The target was an HxlR-type helix-turn-helix domain-containing protein from the Bacteroidota/Chlorobiota group: MFVCSPETCPVTYTTSIIGGRWKPIIIYLISEGICRFGDMQRSMPLITKTMLTQELRDLERNGIIHRQVFAEIPPRVEYSLTDWGKKTLPVLQAMAVWGNEFRAKQ

The starting binder was a nanobody, numbered here sequentially along its chain: QVQLQESGGGLVQPGGSLRLSCAASGSISSIFEIGWYRQPPGKQREWVATIFIGGSTIYADSVKGRFAISRDNAKNTVYLQMNDLKPEDTAVYYCNALDGGDDSWGQGTQVTVSS

Computed backbone of the complex, before any changes:
């Protein structure tokens, strides 16, 4: 395509799914074994409960994470990465490397 | 904001080893990432290694296979094990969480590798 637009650009499409302030952190947390809502919220003290709920819903709707209920008393809810969710990790790690190098020089 | 204090630097011969410590003033168990950085003499500071909250690690290419970052949440300490040290590893080493982009770099710990 001669002209890249937000609707057709693969980079912009990617950021619409996994970008923004919170979604990359949430994906990393789940990949690191931080799989429960309360534990995520403790790791991101600036996020509101409403925002974390919305971010998790968006990631689930787009097929990045899966929500599972385990039969316990009370029930335990955990999030996990889907196969496509796991494929985001190399992308996010490349961003982390670049960000670490850039911030080191500031 | 958690304060981080580096220690363990020193003078070592090429091929030698050192273990650096990064002691935190508070709990690190909920800190998403902590990294080691270094500033060689006369050069810009550069990233060395990062450990994430769940224990996974990433490294700069120049140190892969020689350096290992680890964390001990019970002691609120992050370590950098440096093996097979080379003269180009000579630098002041810093640890930092890089919270919110407001960088406060401590004094660091000097590592000198010379024959």

The site was largely helical. The binder's CDR1 and CDR2 loops met a patch around target Tyr28, Leu29, Glu32 and Ile34, while its framework lay along the target helix running from Val97 to Lys105. All structures and binding effects described here are computed predictions, with no laboratory measurements behind them.

The modeled complex suggested that the first variant, p.Ile53Ser + p.Gly54Arg in CDR2, loosened binding relative to the start. Ile53 had rested against target Leu29, Glu32 and Ile34, whereas serine only grazed Tyr28. Arg54 reached target Tyr28, Glu32 and Ile34, but the backbone hydrogen bonds from binder positions 54 and 55 to Glu32 disappeared. New polar contacts with target Arg103 evidently did not compensate.

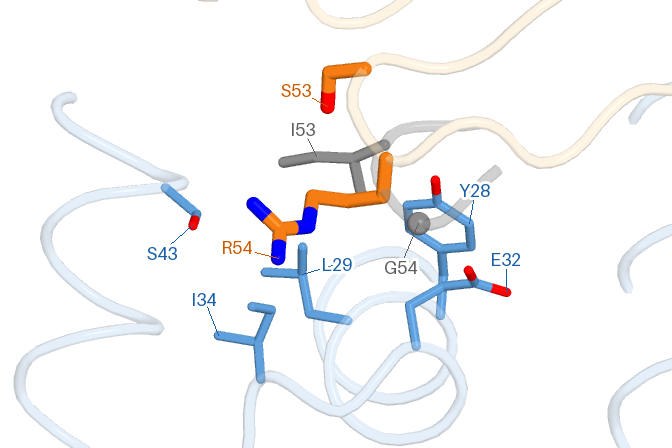
p.Ile53Ser + p.Gly54Arg near target Tyr28, Leu29, Glu32 and Ile34, with old side chains gray, new ones orange and target residues blue. The close-ups each come from a single predicted structure, whose polar contacts are dashed; the discussion ignores those that don't recur across predictions.

The predicted affinity for p.Ser30Asn, in CDR1, improved. Both serine and asparagine only brushed target Arg42 and Ser43, so the contacts did not explain the gain. This variant became the running best.

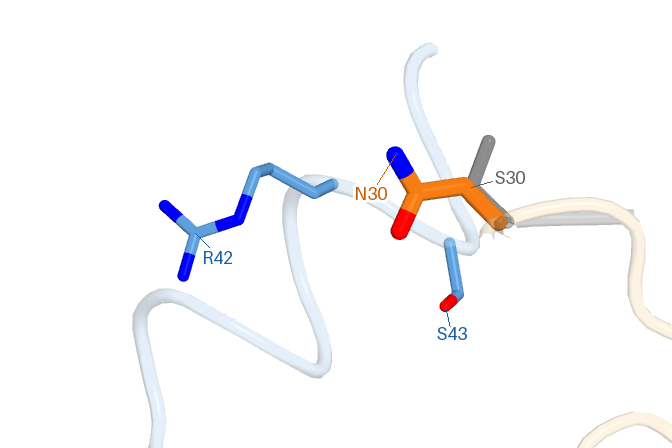
p.Ser30Asn beside target Arg42 and Ser43.

The pair p.Asn30Trp + p.Gly54Glu was predicted to make the binder far less potent than the running best. The complex could not be placed reliably, leaving the new contacts unknown. A glutamate beside target Glu32 might be repelled, but the bulky tryptophan could also have contributed.

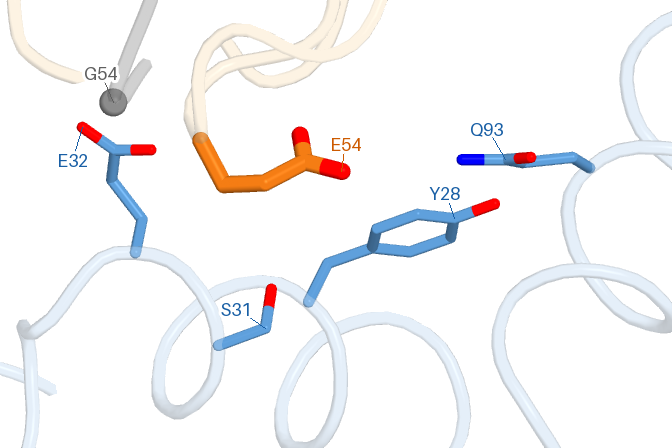
p.Gly54Glu with target Tyr28, Ser31, Glu32 and Gln93.

From what the model said, p.Ile53Leu likely diminished binding. Leucine kept the contact with target Ile34 but lost Glu32, as did neighboring binder Phe52. The two isomers are similarly hydrophobic, so isoleucine's branching near the backbone probably fitted better.

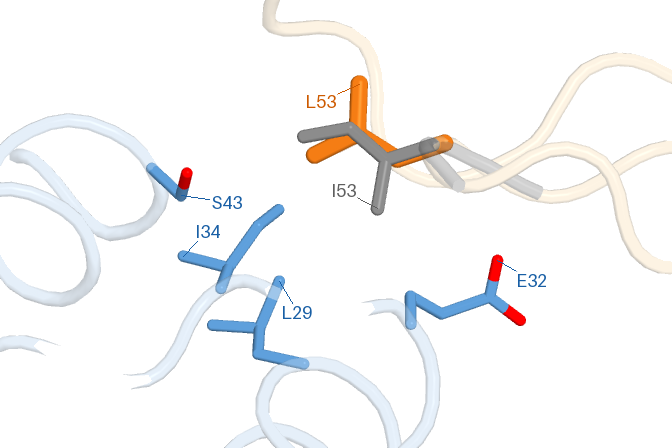
p.Ile53Leu among target Leu29, Glu32, Ile34 and Ser43.

In the modeled complex, p.Ser56Arg in CDR2 loosened binding. Serine had hydrogen-bonded to target Glu32 through both backbone and side chain. Arginine kept the backbone bond, formed a salt bridge with Glu32 and leaned on target Tyr28. However, binder Phe52 and Ile53 both lost Glu32, and Ile53 shifted from target Ile34 to Ser43. The attractive charge pair apparently came at the expense of the loop's fit.

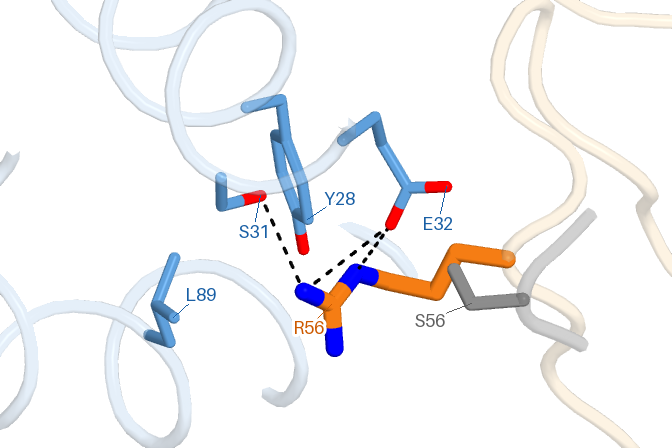
p.Ser56Arg near target Tyr28, Ser31 and Glu32.

Predicted affinity for p.Asn30Arg + p.Ile53Ser was severely compromised. Neither new residue held a lasting contact, and binder Phe32 and Phe52 lost target Leu29 and Glu32, respectively. Serine gave up the packing at position 53, and arginine put a positive charge near target Arg42; either could have mattered.

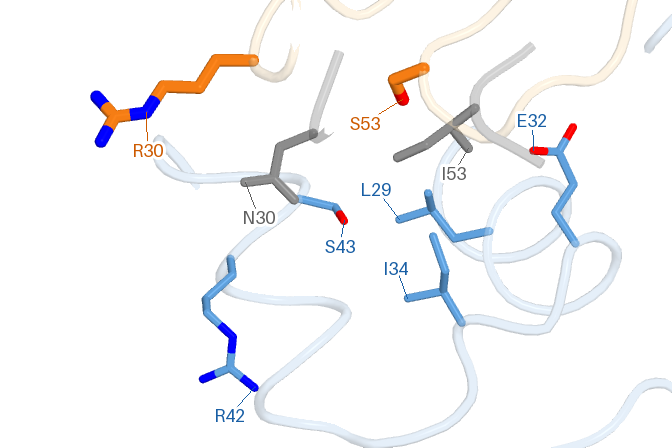
p.Asn30Arg + p.Ile53Ser with target Leu29, Glu32, Ile34, Arg42 and Ser43.

The CDR3 swap p.Asp99His was expected to leave the binder about as potent as the running best. Aspartate had made no stable contact, while histidine settled against target Pro45. Rings often pack well on proline, but this brought no clear benefit, and the swap was set aside.

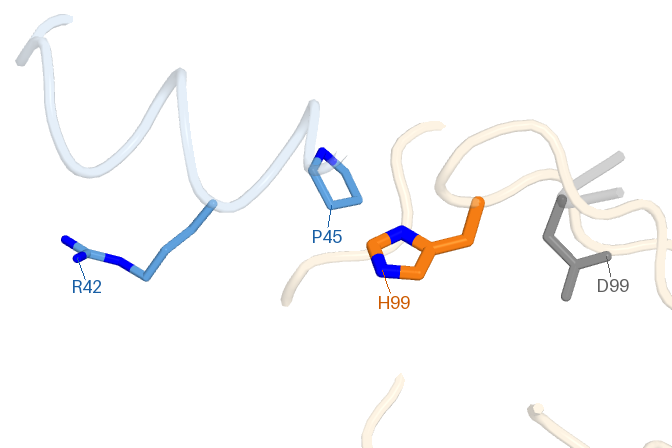
p.Asp99His near target Arg42 and Pro45.

According to the model, p.Gly54Lys + p.Leu98Asp likely diminished binding a great deal. Lys54 lay against target Glu32 and Ile34, but binder positions 54 and 55 again lost their backbone bonds to Glu32. In CDR3, Asp98 replaced leucine's packing against target Arg103 with a salt bridge. Even charges that complemented the target did not rescue this pair.

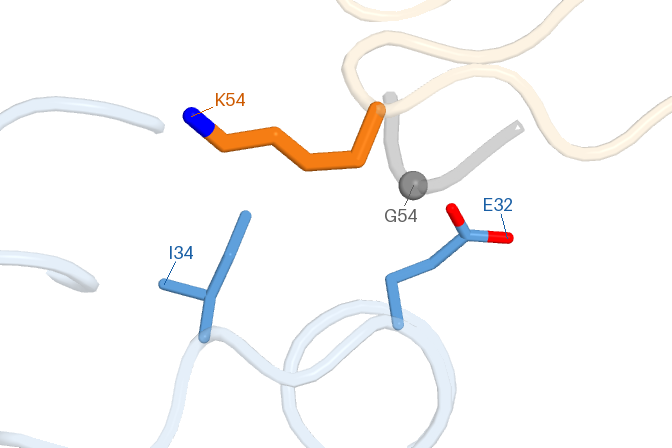
p.Gly54Lys beside target Glu32 and Ile34.

The modeled complex suggested that p.Asn30Gln + p.Ser56Arg weakened binding. The longer Gln30 reached the backbone of target Ser43 with a hydrogen bond. Arg56 again bridged to target Glu32, while binder Phe52 and Ile53 again pulled away from it, and Phe52 also lost target Tyr28. Since Arg56 had been unfavorable alone, this said little about glutamine.

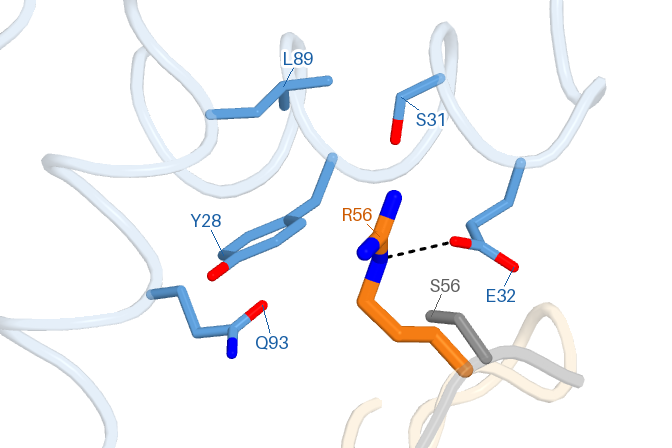
p.Ser56Arg with target Tyr28, Ser31, Glu32 and Gln93.

The predicted affinity for p.Phe52Tyr was essentially unaltered. Either ring packed against target Tyr28 and Glu32, and framework Tyr37 gained a hydrogen bond to target Arg103. The extra hydroxyl seemed tolerated but unnecessary, and phenylalanine stayed.

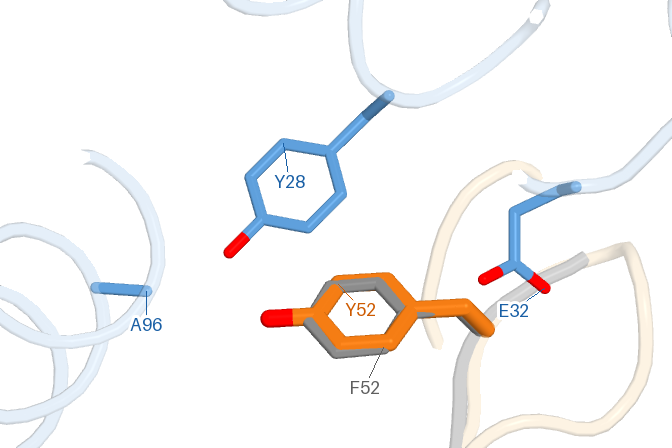
p.Phe52Tyr near target Tyr28, Glu32 and Ala96.

The swap p.Gly54Ser was predicted to render the binder much less potent. Serine made its own hydrogen bond to target Glu32, but the backbone bonds from binder positions 54 and 55 were lost, along with the packing of Phe52 and Ile53 on Glu32. With even a small side chain so costly, the loop probably needed a backbone shape or close approach that only glycine readily allows.

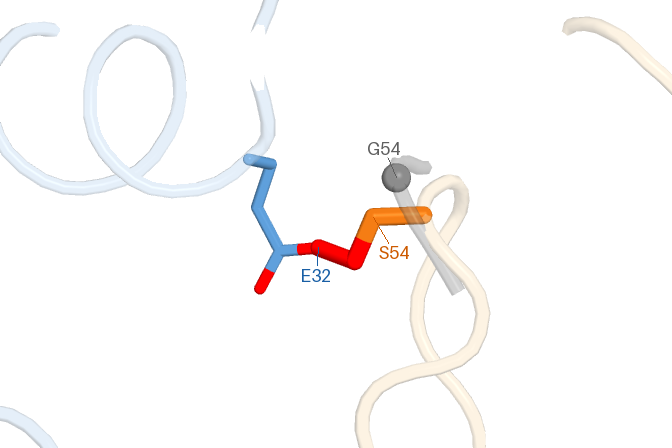
p.Gly54Ser beside target Glu32.

From what the model said, p.Glu33Gln + p.Asp99His likely enhanced binding. In the running best, CDR1 Glu33 only grazed target Asn100, no longer showing its starting salt bridge to Arg103; glutamine lightly touched both. His99 again met target Pro45. Elsewhere, binder Tyr37 and Asp103 gained a hydrogen bond and a salt bridge to target Arg103, and Ile53 regained target Leu29. Histidine alone had been neutral, which pointed to Gln33 or the combination, perhaps through shedding poorly paired negative charge. Both swaps were carried forward.

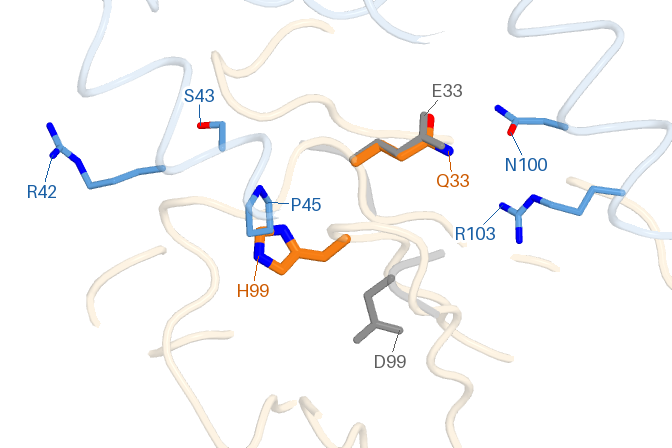
p.Glu33Gln + p.Asp99His with target Arg42, Pro45, Asn100 and Arg103.

The modeled complex indicated that p.Ser56Gly loosened binding relative to this new running best. The backbone bond to target Glu32 survived, but the side-chain bond went with the hydroxyl. Taken with the arginine result, this suggested a need for a small hydrogen-bond donor.

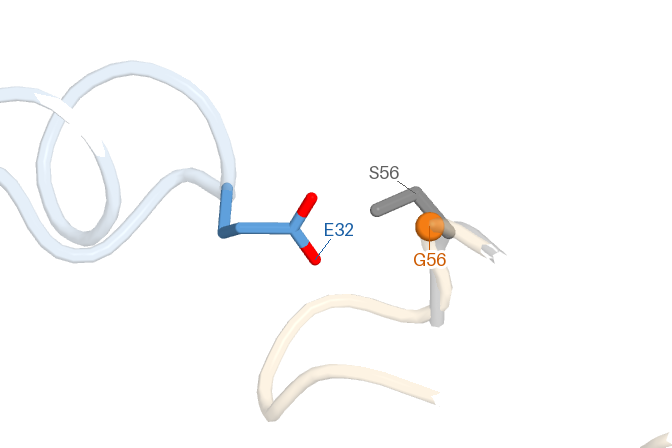
p.Ser56Gly beside target Glu32.

Predicted affinity for p.Asn30Leu was compromised. Asn30 now rested against target Arg42, whereas leucine only skimmed Arg42 and Ser43, and binder His99 lost target Pro45. A hydrophobic side chain of similar size seemed less suited to this polar edge.

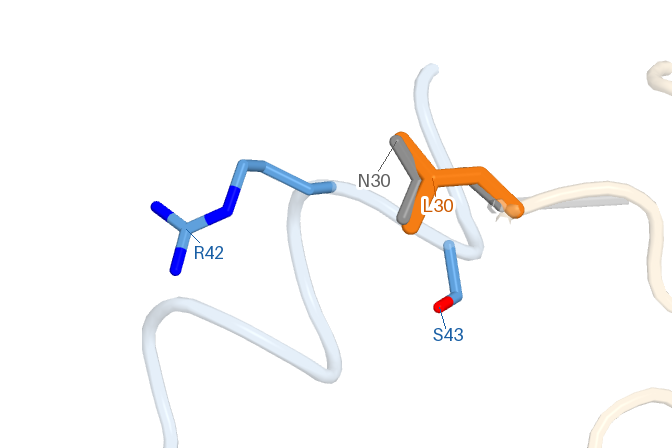
p.Asn30Leu near target Arg42 and Ser43.

The CDR3 swap p.Asp102Thr was expected to make the binder more potent. Neither residue kept any contact with the target, and binder Ile53 actually lost target Leu29, so the contacts offered no explanation. An indirect effect on loop shape or charge was possible. Thr102 joined the running best.

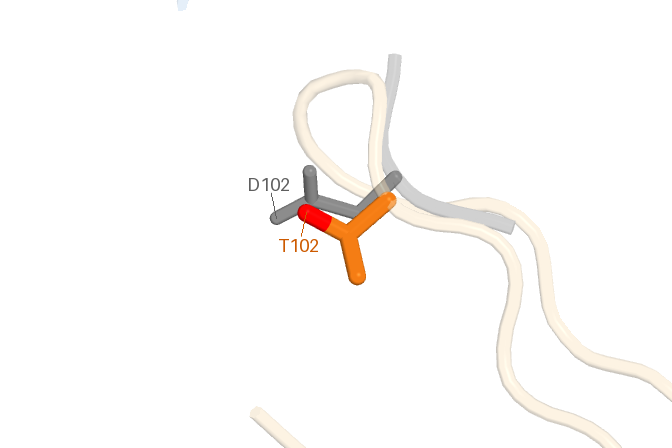
p.Asp102Thr, with no target residue close enough to be drawn.

By the model's account, p.Phe32Gly + p.Gly55Trp likely reduced binding sharply. The CDR1 phenylalanine had covered target Ile25, Tyr28 and Leu29, and glycine left that hydrophobic patch bare. Trp55 kept its backbone bond to target Glu32, but binder Ser56 lost its own, and Gln33 lost a hydrogen bond it had by now formed with target Asn100. Losing the ring was a plausible cause, though the swaps were not separated.

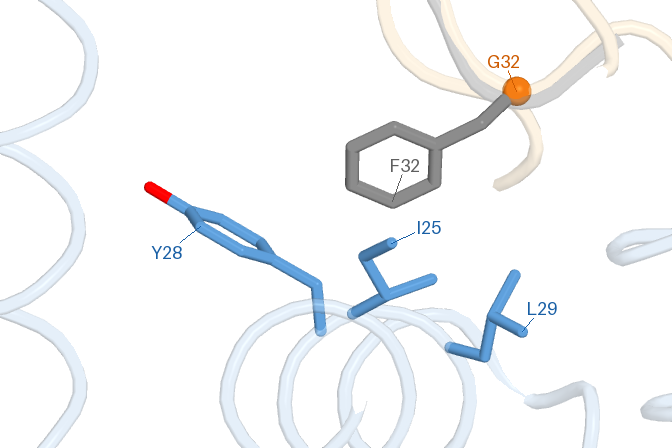
p.Phe32Gly with target Ile25, Tyr28 and Leu29.

The modeled complex suggested that p.Asn30Ser + p.Phe52Trp greatly loosened binding. Asn30 had packed against target Arg42 and made a backbone hydrogen bond to Ser43, which serine merely grazed. Trp52 kept target Tyr28 and Glu32 and added Ala96, but binder Gln33 lost its bond to target Asn100. Undoing the earlier gain at position 30 probably contributed, so the larger ring could not take all the blame.

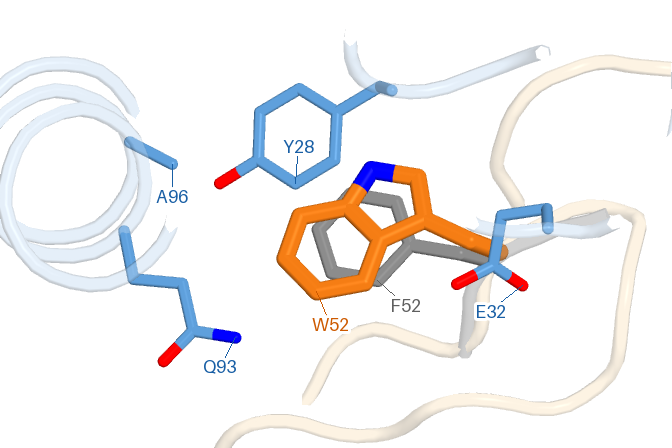
p.Phe52Trp among target Tyr28, Glu32, Gln93 and Ala96.

Predicted affinity for p.Phe32His fell steeply. Histidine left target Ile25, Tyr28 and Leu29 for Ser43, hydrogen-bonding to its backbone, and binder His99 lost target Pro45. This single swap suggested that the patch needed a hydrophobic partner, for which a smaller, polar ring was no substitute.

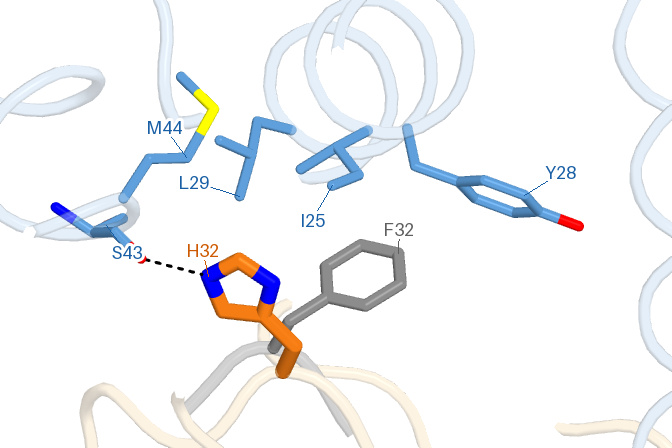
p.Phe32His with target Ile25, Tyr28, Leu29 and Ser43.

The CDR3 swap p.Asp103Val was predicted to leave the binder less potent than the running best. The aspartate's salt bridge to target Arg103 gave way to packing by Val103 and binder Leu98, while Phe32 lost target Ile25. Nonpolar contact apparently could not replace the charge pair.

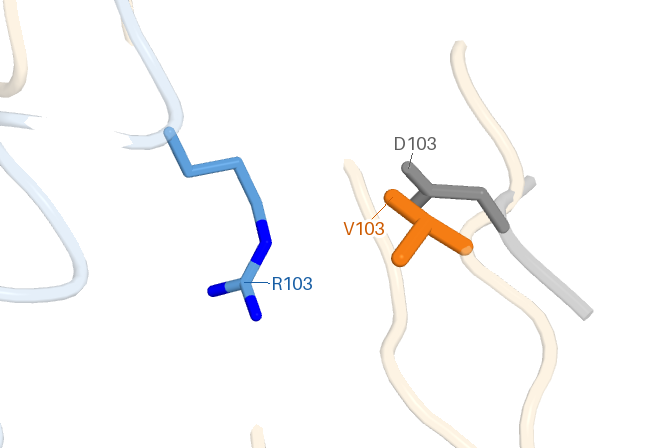
p.Asp103Val beside target Arg103.

The best design overall was therefore p.Ser30Asn + p.Glu33Gln + p.Asp99His + p.Asp102Thr. It was predicted to bind far better than the start, with a confidently modeled interface: QVQLQESGGGLVQPGGSLRLSCAASGSISNIFQIGWYRQPPGKQREWVATIFIGGSTIYADSVKGRFAISRDNAKNTVYLQMNDLKPEDTAVYYCNALHGGTDSWGQGTQVTVSS

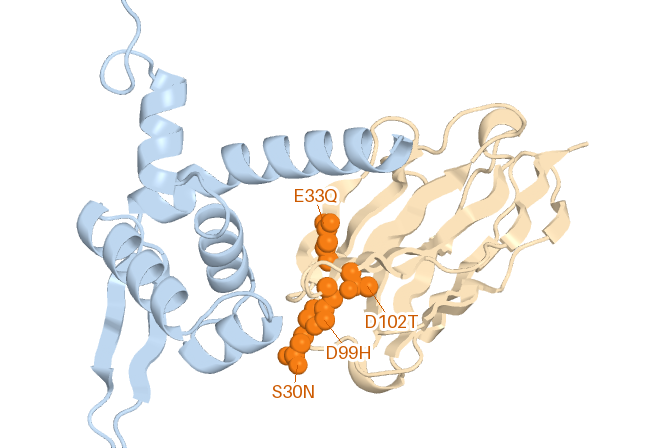
The whole final complex, with the target pale blue, the binder pale orange and side chains that differ from the start as orange spheres.

For this target, the predictions favored a hydrophobic ring at binder position 32, covering target Ile25, Tyr28 and Leu29, and a closely fitted CDR2 around target Glu32. That loop did best with phenylalanine or tyrosine at 52, isoleucine at 53, glycine at 54 and serine at 56, with the backbone of 54 through 56 supplying hydrogen bonds. Gly55 was replaced only as part of a pair, so its side-chain needs remained uncertain.

Around that core, the predictions favored asparagine at binder position 30, aspartate at 103 to pair with target Arg103, glutamine at 33 together with histidine at 99, and threonine at 102, for no visible reason. Binder Tyr37, Arg45, Trp47, Thr50, Ile58 and Asn96 held the target's C-terminal helix in the model but were never varied. The main things to avoid were a side chain at 54, a polar or missing ring at 32, and new salt bridges or hydrogen bonds gained at the cost of the existing fit around target Glu32.